The target is a YCII-related domain-containing protein from Chryseobacterium.

Target sequence: MLNMKTFICLLRTEPERLTQTQIEKLGSLWKMFISRMIQNNQLLEIDIFREPGAVIREDHRPFFGYYSDEYKTSVTGFIKISCENLEAAIALCNIMPTISAGGTIEVRELQEAKIF

Starting minibinder: SKRNARIARKLLILMLLAYKDYRRRTGKDGSGILTFFKNDAKEFADDTKDEDVKAVANEFIRKADKLLEEIKK

Structure prediction before any mutation:
């Protein structure tokens, strides 16, 4: 019996000023990826964040901007996918354009919150 | 499906935002990018069997054509 789980894929990119060619290439890669995910009914949600945002820390004062990790990348969007297990989710994330563009993807299984 | 159409629309909106950002950053009209994205949307519309997705892609194509006409010399 196939049990599908929900994974969130946090897309981490470095803010960059892209050339025309880079914009065209990434657009095509995203179109191909989304087309395949729609065909397989595995894409649950995708959102890209409107910039800038705010980071609130222990002092409760907002910093307006992105929270950047030690490699100067920030979460700029996310994709929710339906997969059988973490290994399948990782395989799908490895073909996402984010990796080809030099970004990283953090993959986490969502806990089933509706039980409560 | 309406979910697939919503997702496709988000992709196409992201493309438009990238196009607009390019114009703002560079001062160029971005007609090459817009033409490239229009062709992507045509392939998207041709490849899908989802009529809701096809409709979204076709609306993007019409919008891109309108913007390209506004850019004309």
């Amino acid at each position: 019996m196939l049990n599908m789980k929900t994974f969130i894929c946090l897309l981490r990119t470095e803010p960059e000023r892209l050339t025309q060619t880079q914009i065209e290439k990434l657009g095509s890669l995203w179109k191909m990826f989304i087309s395949r995910m729609i065909q397989n009914n595995q894409l649950l949600e995708i959102d890209i964040f409107r910039e800038p945002g705010a980071v609130i820390r222990e002092d409760h004062r907002p910093f307006f901007g992105y929270y950047s990790d030690e490699y100067k990348t920030s979460v700029t969007g996310f994709i929710k996918i339906s997969c059988e297990n973490l290994e399948a989710a990782i395989a799908l994330c490895n073909i996402m354009p984010t990796i080809s563009a030099g970004g990283t993807i953090e993959v986490r299984e969502l806990q089933e919150a509706k039980i409560f | 499906s309406k979910r697939n159409a919503r997702i496709a629309r988000k992709l196409l909106i992201l493309m438009l935002l990238a196009y607009k950002d390019y114009r703002r950053r560079t001062g160029k009209d971005g007609s090459g990018i817009l033409t490239f994205f229009k062709n992507d949307a045509k392939e998207f519309a041709d490849d899908t069997k989802d009529e809701d997705v096809k409709a979204v892609a076709n609306e993007f194509i019409r919008k891109a054509d309108k913007l390209l006409e506004e850019i004309k010399k």

All structures and binding outcomes here were predicted by computer, and none was measured.

## Round 1: N4P and F44Y

Swapping in N4P and F44Y together sharply reduced predicted binding. In the starting design, binder Asn4 on helix 1 lay against target Ile38, and Phe44 on helix 2 met target Lys31 and Ser35. The variant could not be placed reliably on the target. Proline can disturb a helix and tyrosine adds a hydroxyl to accommodate, so either might have contributed.

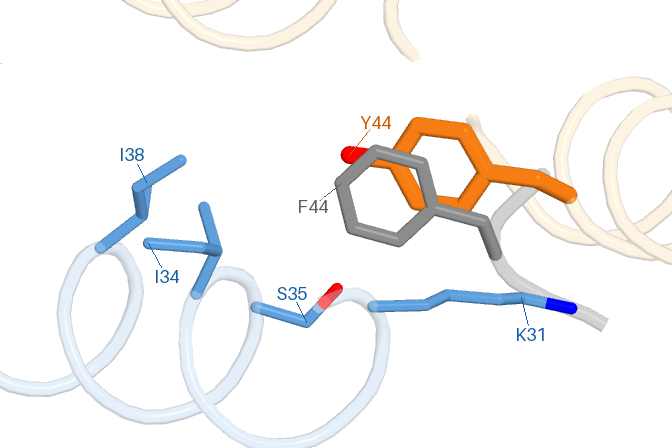
F44Y near target Lys31, Ile34, Ser35 and Ile38, with the old side chain gray, the new one orange and target residues blue. In every panel, a dashed line is a polar contact in that particular model; the description keeps to bonds found in a majority of the models.

## Round 2: I7T and F36Q

With I7T and F36Q, predicted binding fell far below that of the incumbent, still the starting design. Binder Ile7 had nestled against target Leu43 and Ile46, while Phe36 rested on target Glu24. No dependable complex emerged. Threonine plausibly suited the hydrophobic patch less well than isoleucine, but the swaps were not separated.

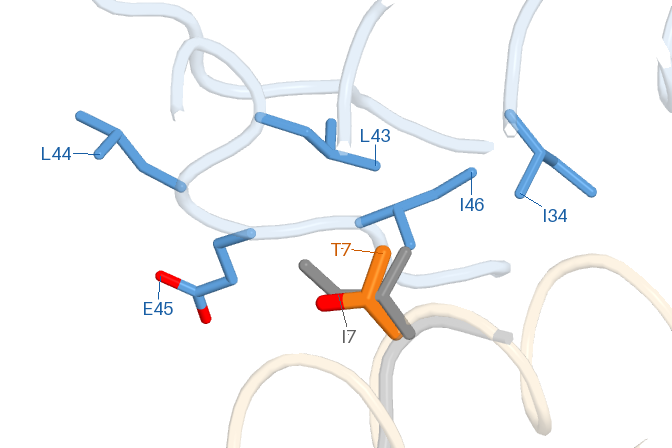
I7T beside target Leu43, Leu44, Glu45 and Ile46.

## Round 3: L11K

L11K alone greatly reduced predicted binding. Binder Leu11 had sat among target Trp30, Lys31 and Ile34. The variant's placement was uncertain, but a likely explanation is that lysine brought a charge into a largely nonpolar site, next to a target lysine of the same sign.

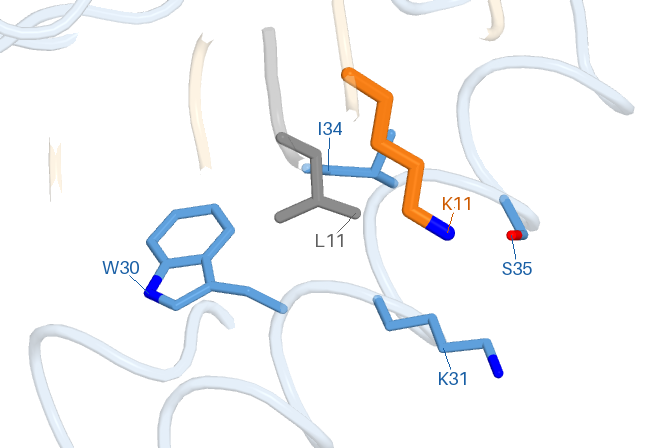
L11K among target Trp30, Lys31, Ile34 and Ser35.

## Round 4: R3E

Predicted binding dropped steeply with R3E. Binder Arg3, near the start of helix 1, had hydrogen-bonded to target Asn41 and leaned on Leu44. Glutamate is shorter, oppositely charged and unable to donate a side-chain hydrogen bond. Any of these differences could have mattered, and there was no trustworthy model to distinguish them.

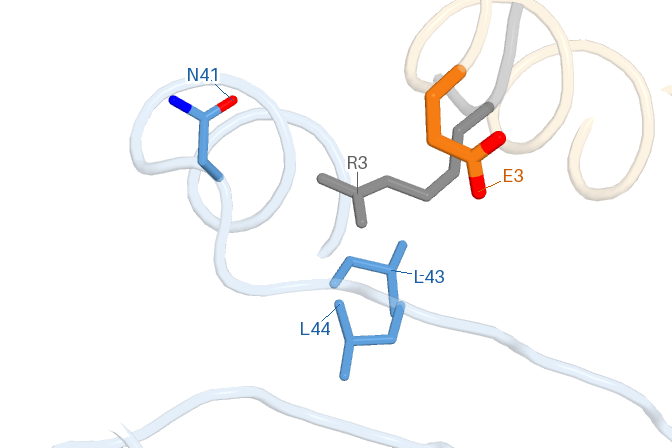
R3E next to target Asn41, Leu43 and Leu44.

## Round 5: R3I

R3I also reduced predicted binding by a wide margin, leaving the binder's position unresolved. Isoleucine could in principle have matched target Leu44, but had no polar group for Asn41. Together with round 4, this suggested that the site valued arginine's reach and hydrogen bonding, and that avoiding negative charge was not enough.

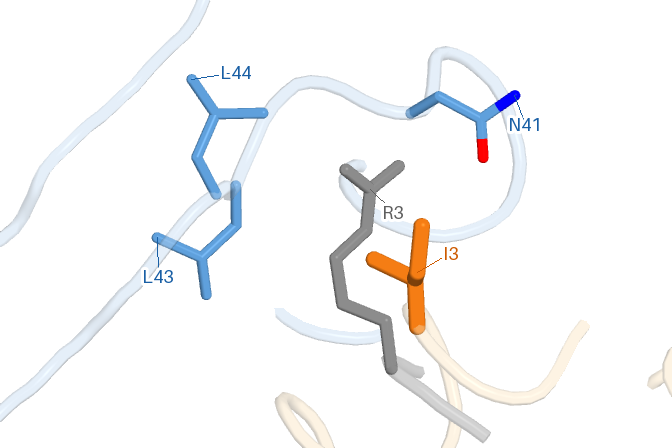
R3I next to target Asn41, Leu43 and Leu44.

## Round 6: I7T, L14I, Y22E and D40Q

The combination of I7T, L14I, Y22E and D40Q left predicted binding much reduced. Besides Ile7's hydrophobic contacts, it put at risk those of binder Leu14 with target Ile48, Tyr22 with target Gln20 and Ile23, and Asp40 with target Ser28 and Lys31. No reliable arrangement was found, and the loss could not be assigned to one swap.

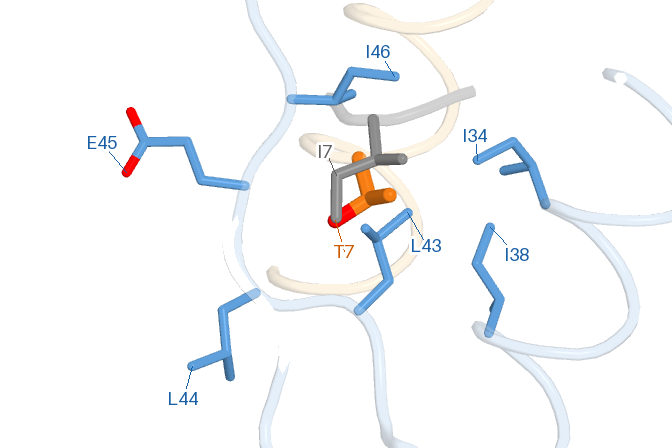
I7T with target Ile34, Ile38, Leu43 and Ile46 nearby.

## Round 7: R25E

R25E caused a large reduction in predicted binding. Binder Arg25 had lain against target Arg17, despite their like charges, and hydrogen-bonded to the backbone of target Leu18. Glutamate might have been expected to attract Arg17, yet the variant had no well-defined position on the target. It could not donate arginine's hydrogen bond, but whether that caused the drop remained unclear.

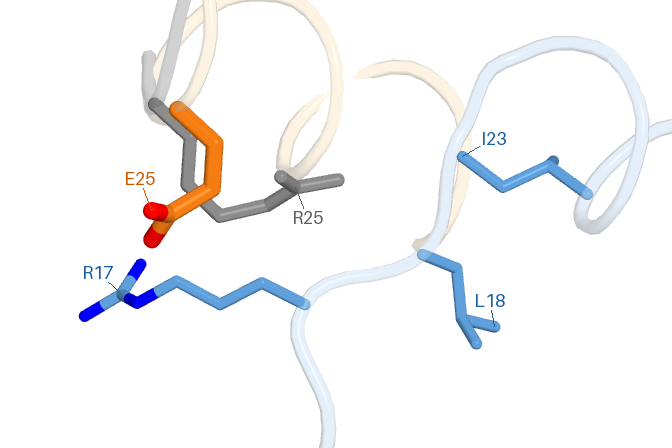
R25E, laid onto the earlier design's pose, beside target Arg17, Leu18 and Ile23.

## Round 8: L11I, R25S, E43R and F44M

Predicted binding was heavily reduced by L11I, R25S, E43R and F44M. Binder Glu43 had formed a salt bridge with target Lys31, which arginine would tend to repel. The other swaps reshaped the side chains facing target Trp30, Arg17 and Ser35. With no credible complex and so many changes, the cause stayed open.

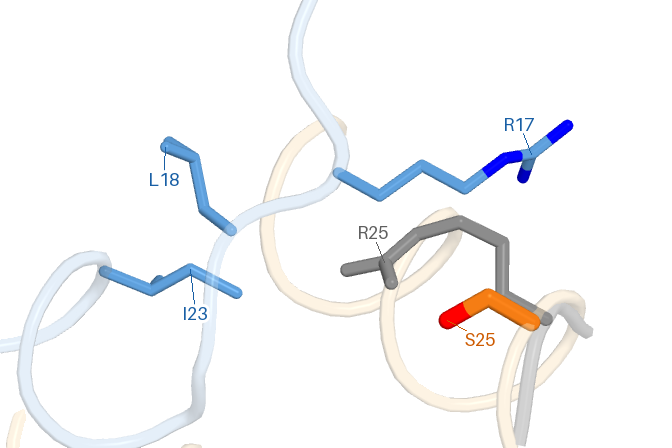
R25S, overlaid on the earlier design's pose, near target Arg17, Leu18 and Ile23.

## Round 9: K10M and L11E

Pairing K10M with L11E strongly reduced predicted binding. Binder Lys10 had made salt bridges to target Glu45 and Asp47 and a hydrogen bond to the Ile46 backbone, none of which methionine's side chain could reproduce. Glutamate meanwhile put a charge where Leu11 had met target Trp30 and Ile34. Both were plausible liabilities, though the modelled complex was too uncertain to confirm either.

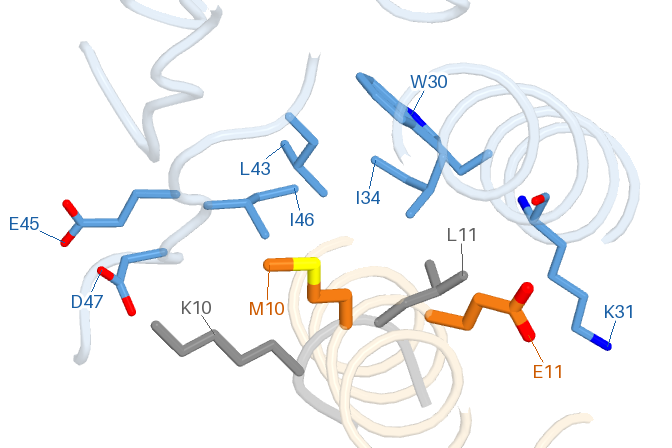
K10M and L11E facing target Trp30, Lys31, Ile34, Glu45, Ile46 and Asp47.

## Round 10: N4G, I13S, N39G and A41L

N4G, I13S, N39G and A41L together brought a severe reduction in predicted binding. Of these binder residues, only Asn4 had consistently touched the target, at Ile38. The variant did not settle into a clear binding position, and the old contacts explained little. Introducing glycine into both helices may have weakened the scaffold.

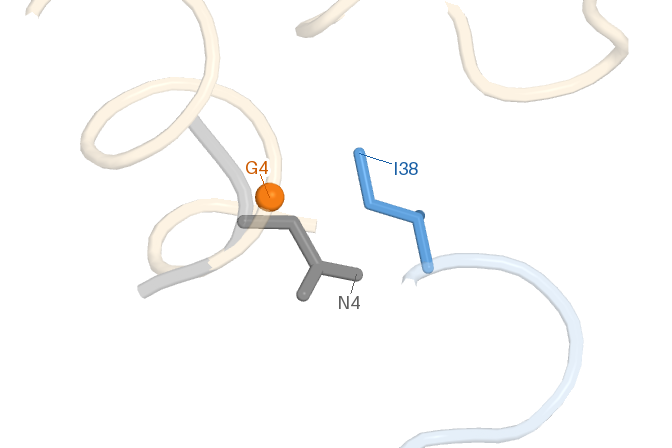
N4G opposite target Ile38.

## Round 11: R3L, L14M, R25K and F37S

A variant carrying R3L, L14M, R25K and F37S showed greatly reduced predicted binding. It replaced the binder arginines that hydrogen-bonded to target Asn41 and Leu18, altered the contact with target Ile48, and removed the Phe37 ring from target Ile23. Its placement was unreliable, so the conservative R25K could not be judged separately.

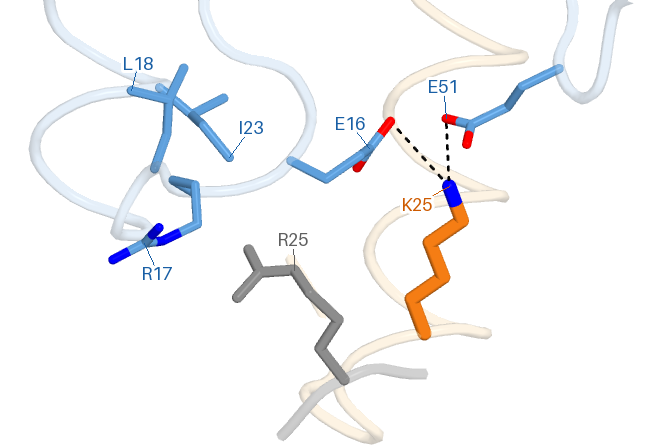
R25K near target Glu16, Arg17, Leu18 and Ile23.

## Round 12: F44S

F44S reduced predicted binding, plainly but less severely than the earlier swaps. Serine was probably too small to cover target Lys31 and Ser35 as binder Phe44 had. The new contacts could not be established, but the result suggested a use for nonpolar bulk here.

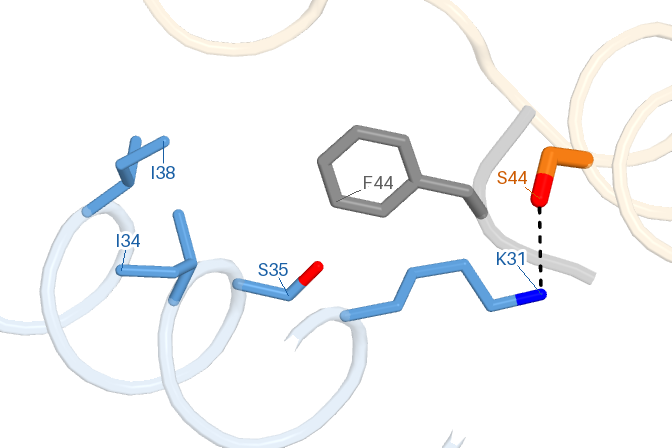
F44S across from target Lys31, Ile34, Ser35 and Ile38.

## Round 13: R6K, L11V, I33V and F44Y

Under R6K, L11V, I33V and F44Y, predicted binding was again far lower. Binder Arg6 had formed a salt bridge with target Glu45, and Ile33 had touched target Gln20 and Ile23. Each swap was conservative, but the valines would have offered less nonpolar surface at positions 11 and 33. No convincing complex was obtained to test that explanation.

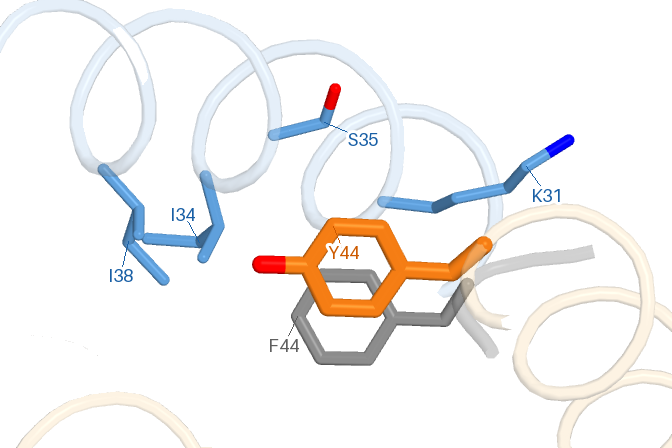
F44Y alongside target Lys31, Ile34, Ser35 and Ile38.

## Round 14: F36H

F36H greatly improved predicted binding and became the incumbent. Binder Phe36 had simply rested against target Glu24. Histidine kept that contact and added hydrogen bonds to the Glu24 backbone and to target Ser28. The gain belonged to this swap alone, probably because a ring with polar nitrogens suited this polar stretch of target helix better than a hydrocarbon ring.

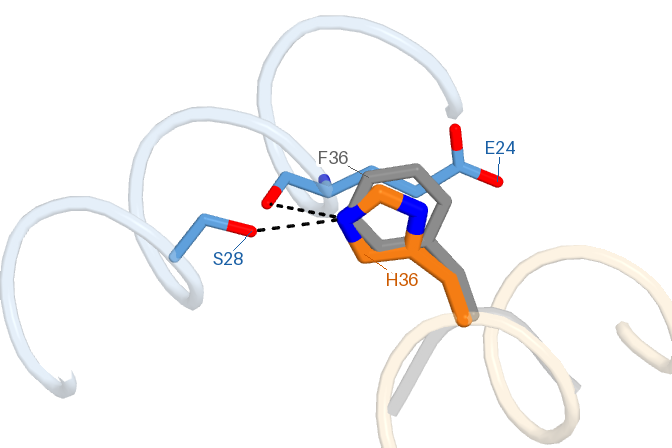
F36H with target Glu24 and Ser28.

## Round 15: R3K, L11A, Y22F and D40P

Adding R3K, L11A, Y22F and D40P to the new incumbent reduced predicted binding sharply. Binder Lys3 lost the hydrogen bond to target Asn41 and only grazed Leu43 and Leu44. Ala11 kept target Ile34 but no longer reached Trp30 or Lys31, while Phe22 retained tyrosine's partners.

Pro40 touched target Gly27, Ser28 and Lys31 without aspartate's hydrogen bond to Ser28. Binder His36 also lost its hydrogen bonds, perhaps because proline distorted helix 2. A new contact between binder Phe37 and target Gly27 evidently did not offset these losses.

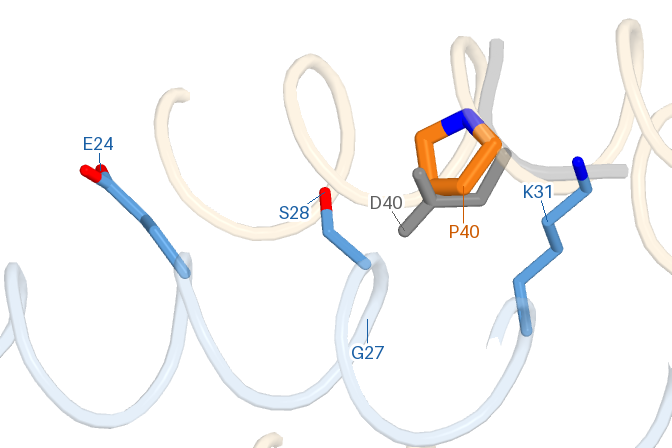
D40P near target Glu24, Gly27, Ser28 and Lys31.

## Round 16: K10M

On its own, K10M produced a large reduction in predicted binding. Methionine lay against target Ile46, Asp47 and Ile48, but gave up lysine's salt bridge to Asp47 and hydrogen bond to the Ile46 backbone. Binder Arg6 picked up both interactions, apparently without compensating.

Elsewhere in the binder, Arg3 traded its hydrogen bond to target Asn41 for one to the Leu43 backbone, Leu11 lost target Lys31, and His36 lost its hydrogen bond to target Glu24. Lys10's charged tip therefore seemed to help position the whole binder.

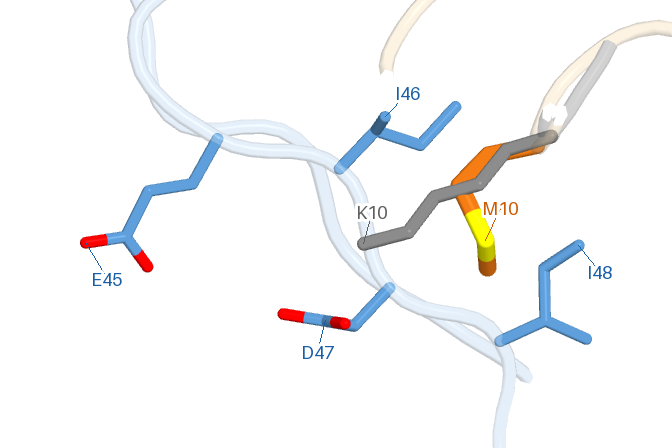
K10M against target Glu45, Ile46, Asp47 and Ile48.

## Round 17: L14W and F44M

L14W with F44M improved predicted binding, and both were carried forward. Binder Leu14 had reached only target Ile48, whereas tryptophan also covered Leu26 and Gly27. Met44 just brushed target Lys31 and Ser35, where Phe44 had made firmer contact and, in the incumbent, also reached Ile38. The broader hydrophobic footprint at position 14 was the likelier source of the gain, though neither swap was tested alone.

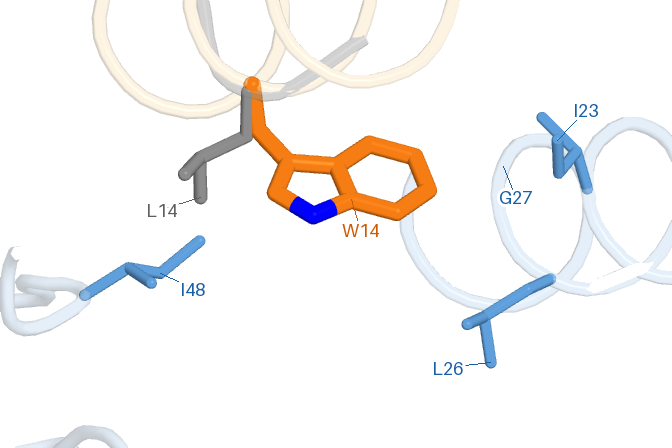
L14W among target Ile23, Leu26, Gly27 and Ile48.

## Round 18: R25D and F37Y

Predicted binding was essentially unchanged by R25D and F37Y, and the incumbent stayed. Binder Asp25 lost the hydrogen bond to target Leu18 and scarcely reached Arg17. Tyr37 kept phenylalanine's contact with target Ile23, hydrogen-bonded to its backbone and extended to Glu24 and Gly27. Binder His36 lost its hydrogen bond to target Glu24.

Gains and losses may have cancelled. Unlike round 7, this showed that an acidic residue at position 25 could be tolerated in some settings.

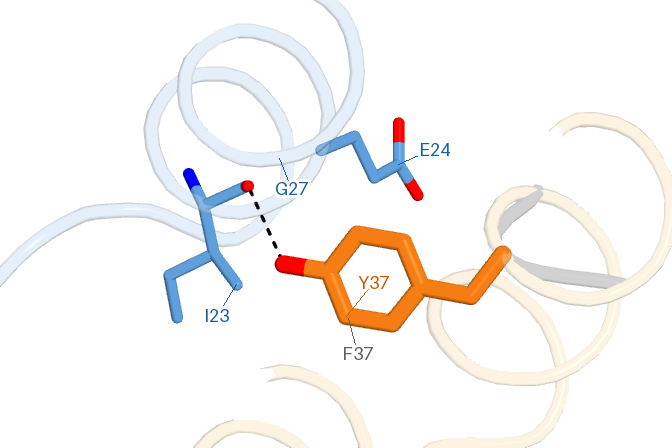
F37Y beside target Ile23, Glu24 and Gly27.

## Round 19: A8V, A18L, D40L and K73Q

A8V, A18L, D40L and K73Q improved predicted binding and were all kept. Binder Leu18 made solid contact with target Ile23, which alanine had only skimmed. Leu40 gave up the hydrogen bond to target Ser28 but lay across Gly27, Ser28 and Lys31. Val8 remained marginal at target Ile38, and position 73, in the binder's tail, still made no lasting contact.

Binder Trp14 exchanged target Gly27 for Trp30, Ile7 gained target Glu45, and Met44 settled against target Lys31. The leucines' added nonpolar surface plausibly drove the improvement, but no swap was isolated.

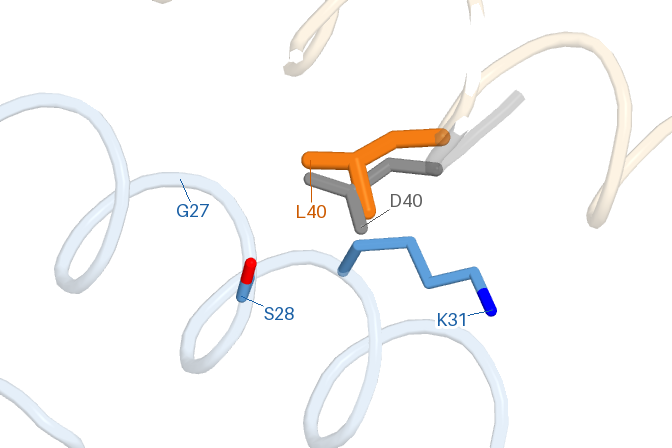
D40L over target Gly27, Ser28 and Lys31.

## The final design

The round 19 design was the best overall, with a confidently modelled interface and predicted binding far above the start. It carried A8V, L14W, A18L, F36H, D40L, F44M and K73Q.

Final sequence: SKRNARIVRKLLIWMLLLYKDYRRRTGKDGSGILTHFKNLAKEMADDTKDEDVKAVANEFIRKADKLLEEIKQ

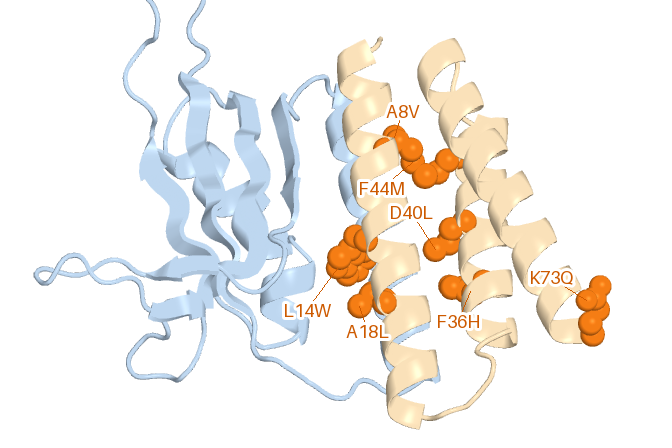
The final complex, with the target pale blue, the binder pale orange and side chains that differ from the start as orange spheres.

## What this target wants

The predictions favored a nonpolar face on binder helix 1: Ile7 against target Leu43 and Ile46, Leu11 against Trp30 and Ile34, a large ring at 14 against Leu26, Trp30 and Ile48, and leucine at 18 against Ile23. Binder Tyr22, Ile33 and Phe37 also surrounded target Ile23, while Met15 covered target Gly27.

The strongest evidence for polar contacts came from single swaps. These favored binder Arg3 for target Asn41, Lys10 for target Asp47, and His36 for the target's Glu24 backbone and Ser28. Around target Lys31, the best design used nonpolar side chains at 40 and 44 and a salt bridge from Glu43. The preferences at 14, 18 and 40 rested on combined swaps and were less certain.

The predictions argued against lysine at 11, methionine at 10, glutamate or isoleucine at 3, and serine at 44. Arg25 was the safer choice despite neighboring target Arg17, since glutamate was costly and aspartate with F37Y brought no gain. Helical proline and glycine substitutions, and smaller side chains at 7 or 11, appeared only in combinations with reduced predicted binding, so they warranted caution without being individually ruled out.